Interviewer: The target is an SCP2 domain-containing protein from Chloroflexota.

Target sequence: MSIPFATPEWVAAFKDAINASAAYREAAKTWEGDFWFIVEPEAGQPDRERKLMYLDLWHGECREAFLAQDESERNPEFRIWAPAKNWRRVINREIDPIKALMTNQLRLKGNFAKIMRSVRAAQELVLCAASVPTQFD

Starting nanobody, numbered sequentially along the chain: QVKLQESGGGLVQPGESLTLSCAVSVRLSSDTVSGWYRQAPGKQREMVASIILGVGPHYLDSVKGRFTVSRDNTKNTVKLQMNSLKPEDTAIYYCNAYTVNFADSGEYWGQGTQVTVSS

Predicted starting complex, target first:
Amino acid sequence: MSIPFATPEWVAAFKDAINASAAYREAAKTWEGDFWFIVEPEAGQPDRERKLMYLDLWHGECREAFLAQDESERNPEFRIWAPAKNWRRVINREIDPIKALMTNQLRLKGNFAKIMRSVRAAQELVLCAASVPTQFD
Amino acid sequence: QVKLQESGGGLVQPGESLTLSCAVSVRLSSDTVSGWYRQAPGKQREMVASIILGVGPHYLDSVKGRFTVSRDNTKNTVKLQMNSLKPEDTAIYYCNAYTVNFADSGEYWGQGTQVTVSS
């Protein structure tokens, strides 16, 4: 049974997958930082609502995760945004998350050098997302 | 066996320049992120510069405009030009390469080369 991407149910399943992953816990054991993961509407549909996924990642765990209504609900250290098709490619493991950041397939506001201290954690986080049975439109 | 060998470190005065070079024993591909990290005593290792084929490089904010990373795929080398060096740049500098392909994920490090900028 697949879960529609970037819904409250999907974010909850992603949080559970992160907290169940021993590989993520080890790779991210020193990580401290929270994120907006933002799904933007496709270029031909600019009026569609974007999806704001908040994740608080701390020492190999996800302490909080939810789909927000607007950006004022949290002020995270990092903001990563892209159209749904780019997120699909990353989650389906068609492009590595670090390569996606370096080639602007995922856009970033935040300290890139800090993310580069945790390359393996970024890769393991994507594997957690990939483990969620996901419906992409 | 992949080998990364740094050279070019040393002791310099503030404001001087150094060029670090890294010889890589495996072909640098479009799936290879390579570059330079540094670690000062008592601090975490931090990315200084990273480069992947086909796009511009990324830099640590404090070195932007002073340091330039480049790669020479014919010589299979990665270089770091360090200009306007400051005492704060004193660290061991490591050459690094990552394979950014989930099917063949690999991380390789050189032994490091000391850069000391006198205070």
């Amino acid at each position: 049974m697949s879960i529609p991407f970037a819904t409250p149910e999907w974010v909850a399943a992603f949080k559970d997958a992160i907290n169940a992953s021993a590989a993520y816990r080890e790779a991210a054991k020193t990580w401290e930082g929270d994120f907006w993961f933002i799904v933007e509407p496709e270029a031909g549909q600019p009026d569609r609502e974007r999806k704001l996924m908040y994740l608080d990642l701390w020492h190999g765990e996800c302490r909080e995760a939810f789909l927000a209504q607007d950006e004022s609900e949290r002020n995270p250290e990092f903001r990563i945004w892209a159209p749904a098709k780019n997120w699909r490619r990353v989650i389906n493991r068609e492009i590595d998350p670090i390569k996606a950041l370096m080639t602007n397939q995922l856009r970033l506001k935040g300290n890139f050098a800090k993310i580069m201290r945790s390359v393996r954690a970024a890769q393991e986080l994507v594997l957690c997302a990939a483990s969620v049975p996901t419906q992409f439109d | 066996q992949v080998k990364l060998q740094e050279s070019g470190g040393g002791l310099v005065q503030p404001g001087e320049s150094l060029t670090l070079s890294c010889a890589v024993s495996v072909r640098l591909s479009s799936d290879t992120v390579s570059g330079w990290y540094r670690q000062a005593p008592g601090k975490q290792r931090e990315m200084v510069a990273s480069i992947i084929l086909g796009v511009g490089p990324h830099y640590l904010d404090s070195v932007k405009g002073r340091f330039t990373v480049s790669r020479d795929n014919t010589k299979n080398t990665v270089k770091l030009q360090m200009n306007s060096l400051k005492p704060e740049d004193t660290a061991i500098y490591y050459c690094n390469a990552y394979t950014v392909n989930f099917a063949d994920s690999g991380e390789y490090w050189g032994q490091g080369t000391q850069v000391t900028v006198s205070s």

Designer: All structures and binding effects here are computed rather than measured.

Interviewer: Is Y98→L/F102→W better, worse or the same as the starting binder?

Designer: Predicted better, so it becomes the working design. In CDR3, L98 keeps tyrosine's contact with target V119. W102 retains target R93, D96 and P97, and also reaches Q123, V126 and L127. The larger ring plausibly fills this partly hydrophobic patch better, though the substitutions arrive together. Binder V100 gains target I98, while framework Q44 loses its hydrogen bond to target R117.

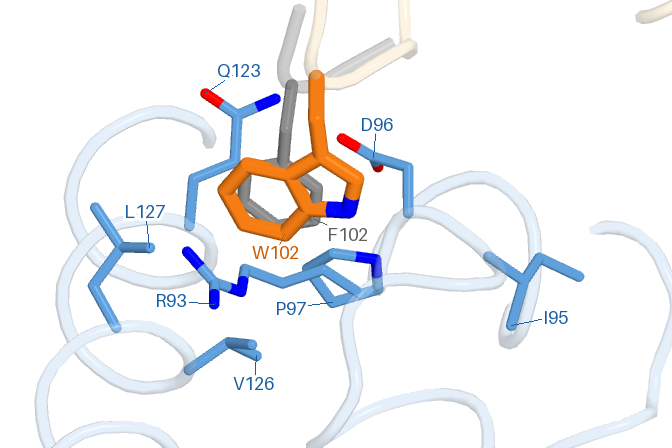
F102→W near target R93, P97, V126 and L127, with the old side chain gray, the new one orange and target residues blue. Throughout, dashed lines are the polar contacts of just the one model drawn; a bond that most other predictions lack is treated as absent in the text.

Interviewer: Say what I51→P/W102→Y does to the interaction.

Designer: It loosens it greatly in the prediction, leaving no reliable pose. I51 in CDR2 only grazes target M102, but proline could distort its backbone. Tyrosine may also cover less of tryptophan's patch.

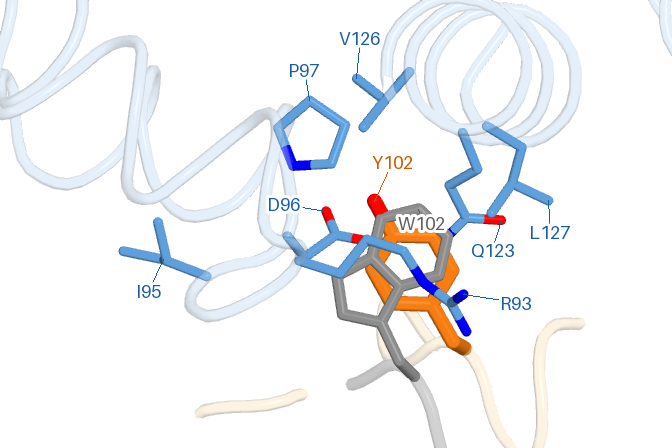
W102→Y near target R93, P97, V126 and L127.

Interviewer: Does D31→W/V33→M bind more tightly than the working design?

Designer: No, predicted binding is far weaker, and the placement is uncertain. In CDR1, tryptophan cannot reproduce D31's salt bridge with target K99, and methionine may be too long for V33's place against target M102.

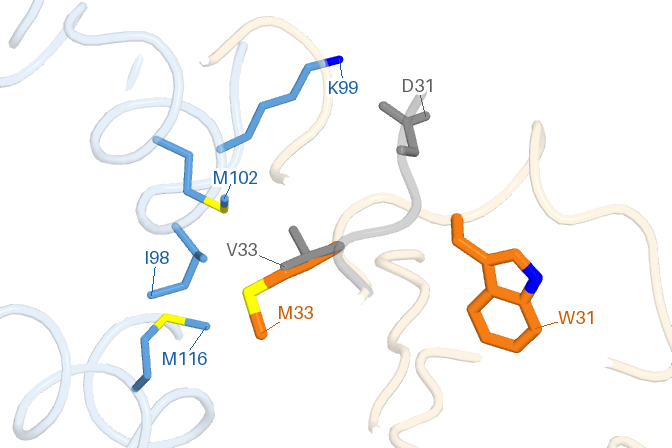
D31→W/V33→M laid onto the earlier pose, near target K99, M102 and M116.

Interviewer: How does V33→Q/L98→I/G106→S compare?

Designer: Far worse, with no dependable complex predicted. Glutamine brings a polar group to hydrophobic target M102, and isoleucine moves the branch of the side chain facing target V119. G106 in CDR3 has no steady contact, but its flexibility could matter.

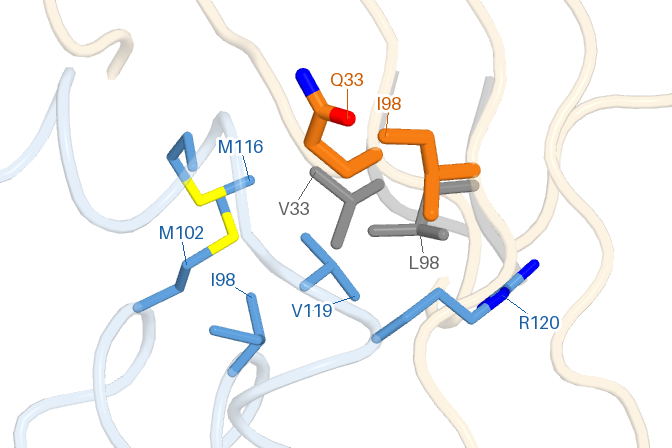
V33→Q and L98→I near target M102, M116 and V119.

Interviewer: What does I52→T/H58→N do?

Designer: It sharply loosens the modelled interaction, and no convincing pose emerges. In CDR2, I52 lies against target K99 and M102, and H58 against M102 and F112. Smaller polar replacements probably cover this greasy surface poorly.

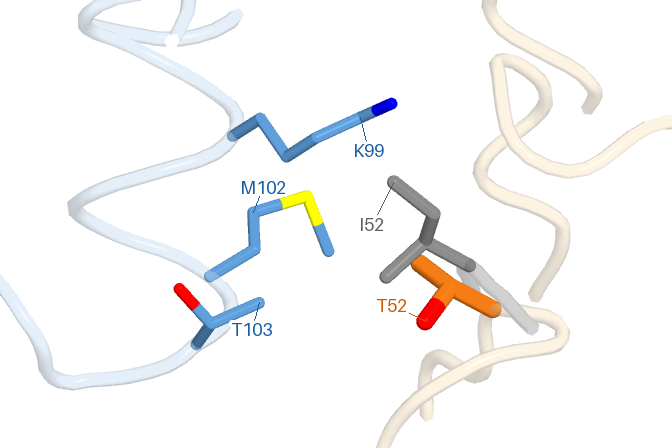
I52→T near target K99, M102 and T103.

Interviewer: Is binding tighter with I52→Y/W102→Q/G106→W?

Designer: No, it is predicted to be much weaker. Y52 adds target T103, but binder H58 loses target M102, and W106 merely brushes target R120. Q102 keeps only target R93 from tryptophan's broad patch, which I suspect is the main cost.

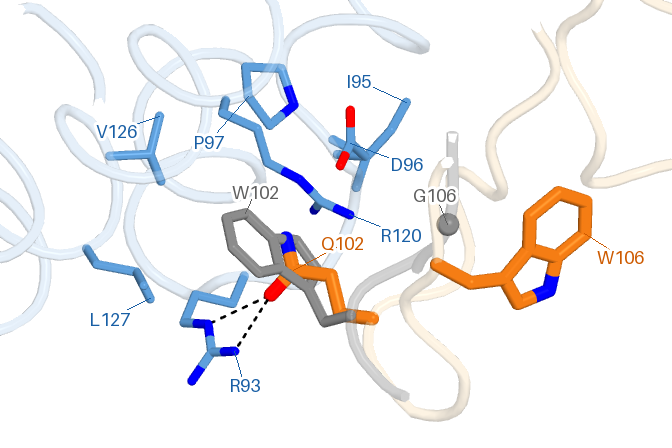
W102→Q and G106→W near target R93, P97, R120 and L127.

Interviewer: Is I52→L/G106→Y better, worse or the same?

Designer: About the same in the prediction, so the working design stands. L52 holds target M102 but gives up K99, and Y106, like glycine, finds no steady partner. Leucine seems an adequate hydrophobic replacement.

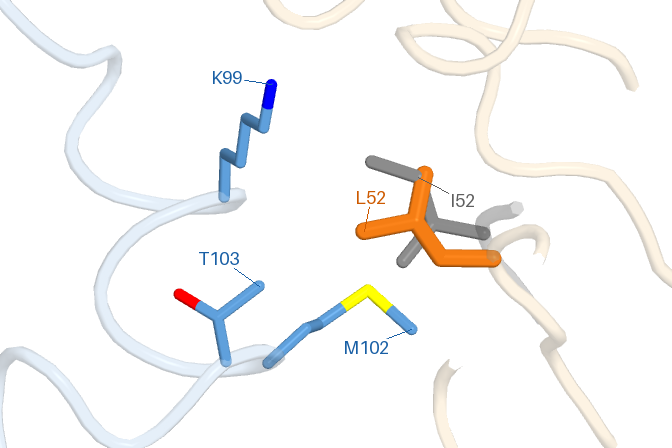
I52→L near target K99, M102 and T103.

Interviewer: Say what H58→Y/E107→D does.

Designer: It loosens the predicted interaction. Y58 keeps target F112 but loses M102, and CDR3 position 107 has no steady contact either way. Binder V33 gains target M116, while V100 loses target D96. The lost contacts may matter, but neither substitution is isolated.

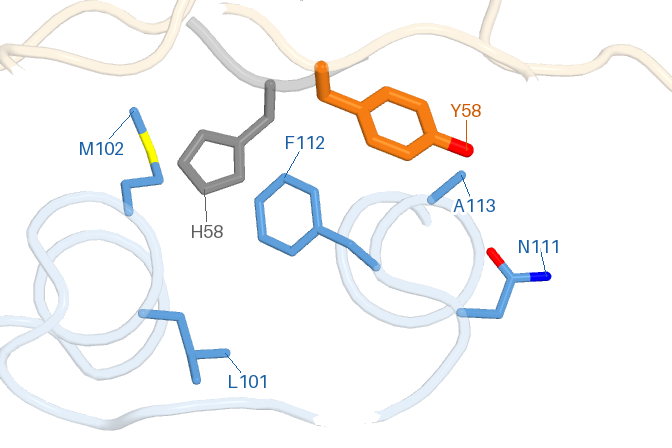
H58→Y near target M102, F112 and A113.

Interviewer: Does D31→F/N101→Y/S105→Y bind more tightly?

Designer: No, computed binding is far weaker, without a trustworthy pose. The salt bridge to target K99 is again impossible. In CDR3, N101 and S105 only skim target D96 and R120 respectively, and rings there may crowd the loop.

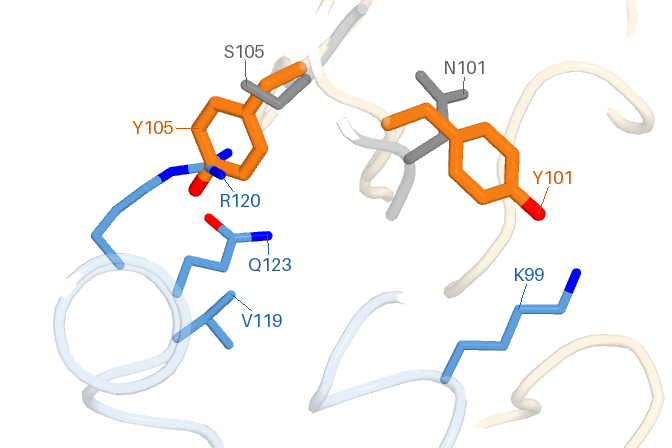
N101→Y and S105→Y laid onto the earlier pose, near target K99, R120 and Q123.

Interviewer: Where does V33→W/E107→Y rank against the working design?

Designer: Far below it, with no settled pose predicted. Since E107 has no steady contact, the likelier explanation is that tryptophan is too bulky for valine's space beside target M102.

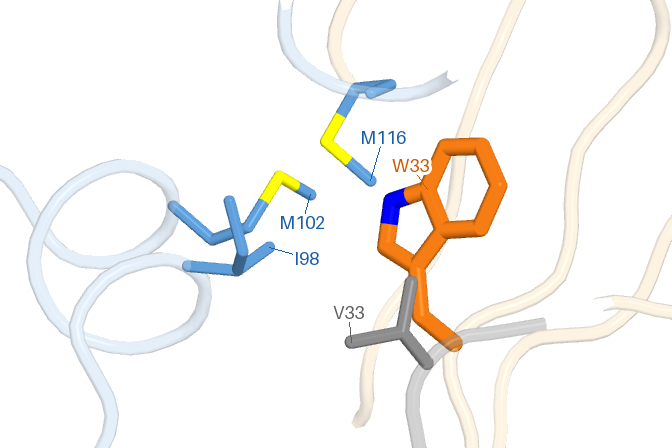
V33→W near target I98, M102 and M116.

Interviewer: What is the effect of V33→I/H58→Y?

Designer: A much looser predicted interaction. I33 touches target M116 as well as M102, while Y58 trades target M102 and F112 for A113. Binder V55 gains target M102, but M47 loses target F112 and I52 loses target K99. Even slight growth at 33 may displace neighbouring contacts.

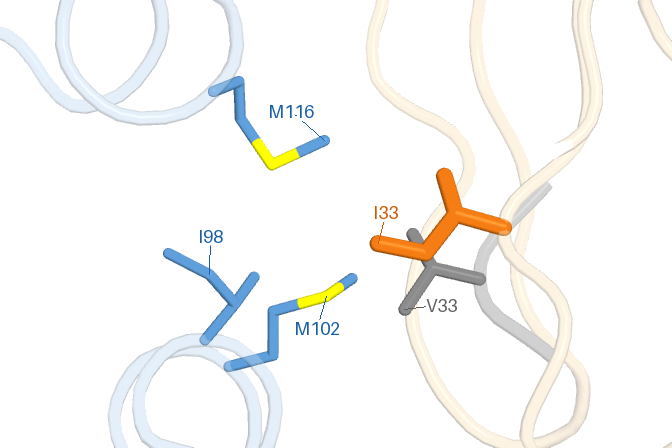
V33→I near target I98, M102 and M116.

Interviewer: Does S30→D/V100→N/N101→R tighten binding?

Designer: No, it is predicted to weaken it greatly. V100 rests against target D96, I98 and K99, whereas polar N100 hardly reaches K99. D30 and R101 lose their predecessors' faint contacts with target K99 and D96, despite complementary charges. Binder Q44 regains its bond to target R117 and L98 gains target I98, apparently without compensating.

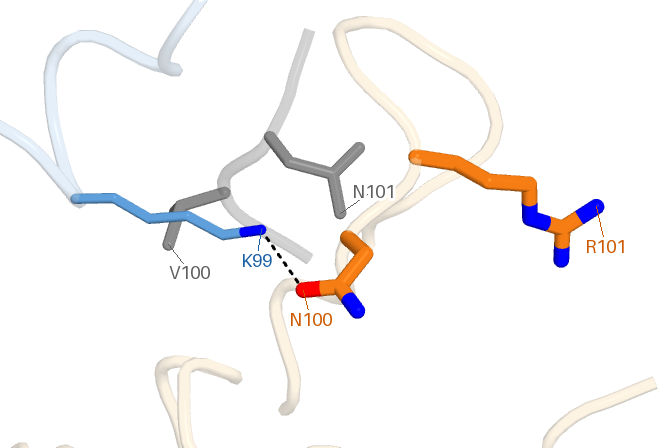
V100→N and N101→R near target K99, with the old binder laid onto the new pose.

Interviewer: Is D31→M/V100→W better, worse or the same?

Designer: Far worse in the prediction, and the binder cannot be placed reliably. Methionine offers no charge to target K99, and tryptophan may overfill valine's site against target D96, I98 and K99.

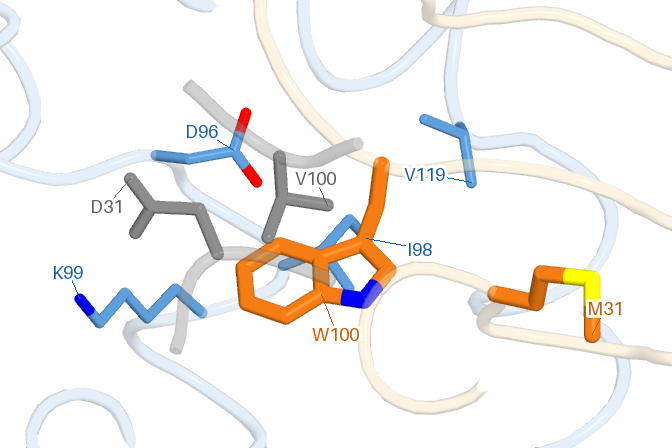
D31→M and V100→W near target D96, I98 and K99.

Interviewer: Say what I52→V/E107→V does.

Designer: It greatly loosens the computed interaction, leaving the pose unresolved. Valine at 52 may be too short to cover target M102. E107 has no steady contact to lose, though an indirect effect is possible.

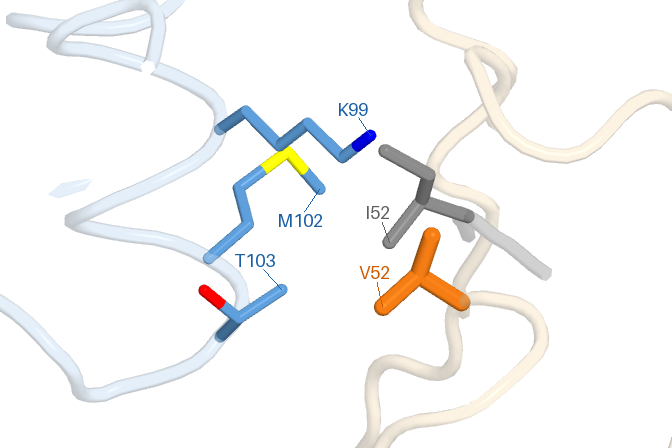
I52→V near target K99, M102 and T103.

Interviewer: Does I52→L/T99→R bind more tightly?

Designer: Yes, by prediction, and it becomes the working design. L52 again keeps target M102 and drops K99, while binder position 99 in CDR3 has no steady contact before or after. Since I52→L made little difference alongside G106→Y, arginine may help, but the contacts don't explain the gain.

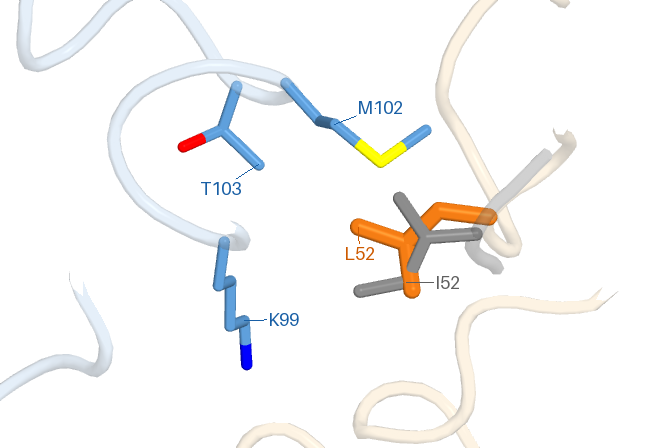
I52→L near target K99, M102 and T103.

Interviewer: How does H58→Y/V100→L/S105→N compare with that design?

Designer: Predicted better, so these substitutions are kept. Y58 retains target F112 and exchanges M102 for A113. L100 preserves valine's contacts with target D96, I98 and K99. N105 hydrogen-bonds to target Q123, where serine had no steady partner.

Binder S30 gains a backbone hydrogen bond to target K99, and W102 one to target R120. L52 now reaches target K99, while framework Y37 loses its bond to target M116's backbone. Y58 also appears in two poorer candidates, so the benefit may come from its companions or the combination.

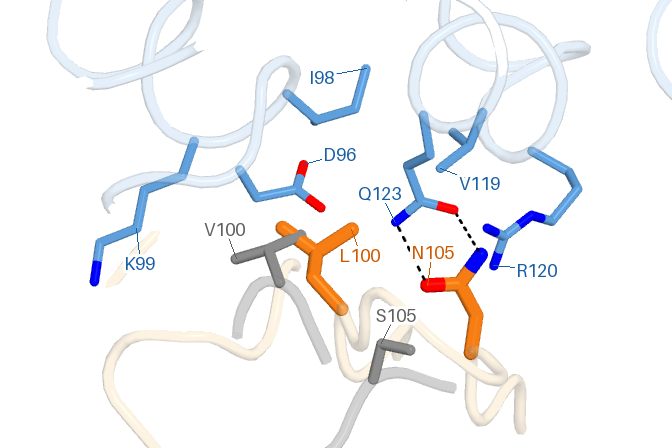
V100→L and S105→N near target D96, I98, K99 and Q123.

Interviewer: Which design is best overall?

Designer: That last candidate, which carries I52→L/H58→Y/Y98→L/T99→R/V100→L/F102→W/S105→N. It is predicted to bind far better than the start, with a confidently modelled interface.

Final sequence: QVKLQESGGGLVQPGESLTLSCAVSVRLSSDTVSGWYRQAPGKQREMVASILLGVGPYYLDSVKGRFTVSRDNTKNTVKLQMNSLKPEDTAIYYCNALRLNWADNGEYWGQGTQVTVSS

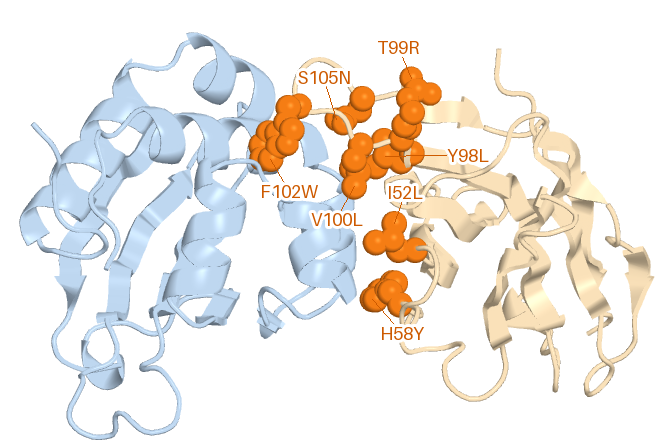
The final complex, with the target pale blue, the binder pale orange and side chains that differ from the start as orange spheres.

Interviewer: What does this target want from a binder?

Designer: The predictions favor well-fitted hydrophobic cover of its helices. Binder W102 spans the patch from target R93 and P97 to V126 and L127. Leucines at binder 98 and 100 meet target V119 and I98 respectively. Binder V33 and a leucine or isoleucine at 52 cover target M102, while M47 and Y58 face the stretch from target F112 to M116.

They also favor a few polar partners: binder D31 and S30 for target K99, and binder N105 for target Q123. R99 is retained without a clear contact role.

Although the substitutions always come in groups, the predictions argue against removing the binder's charge at 31, enlarging 33, shrinking 52 or 102, putting proline at 51, or making 100 polar or very bulky.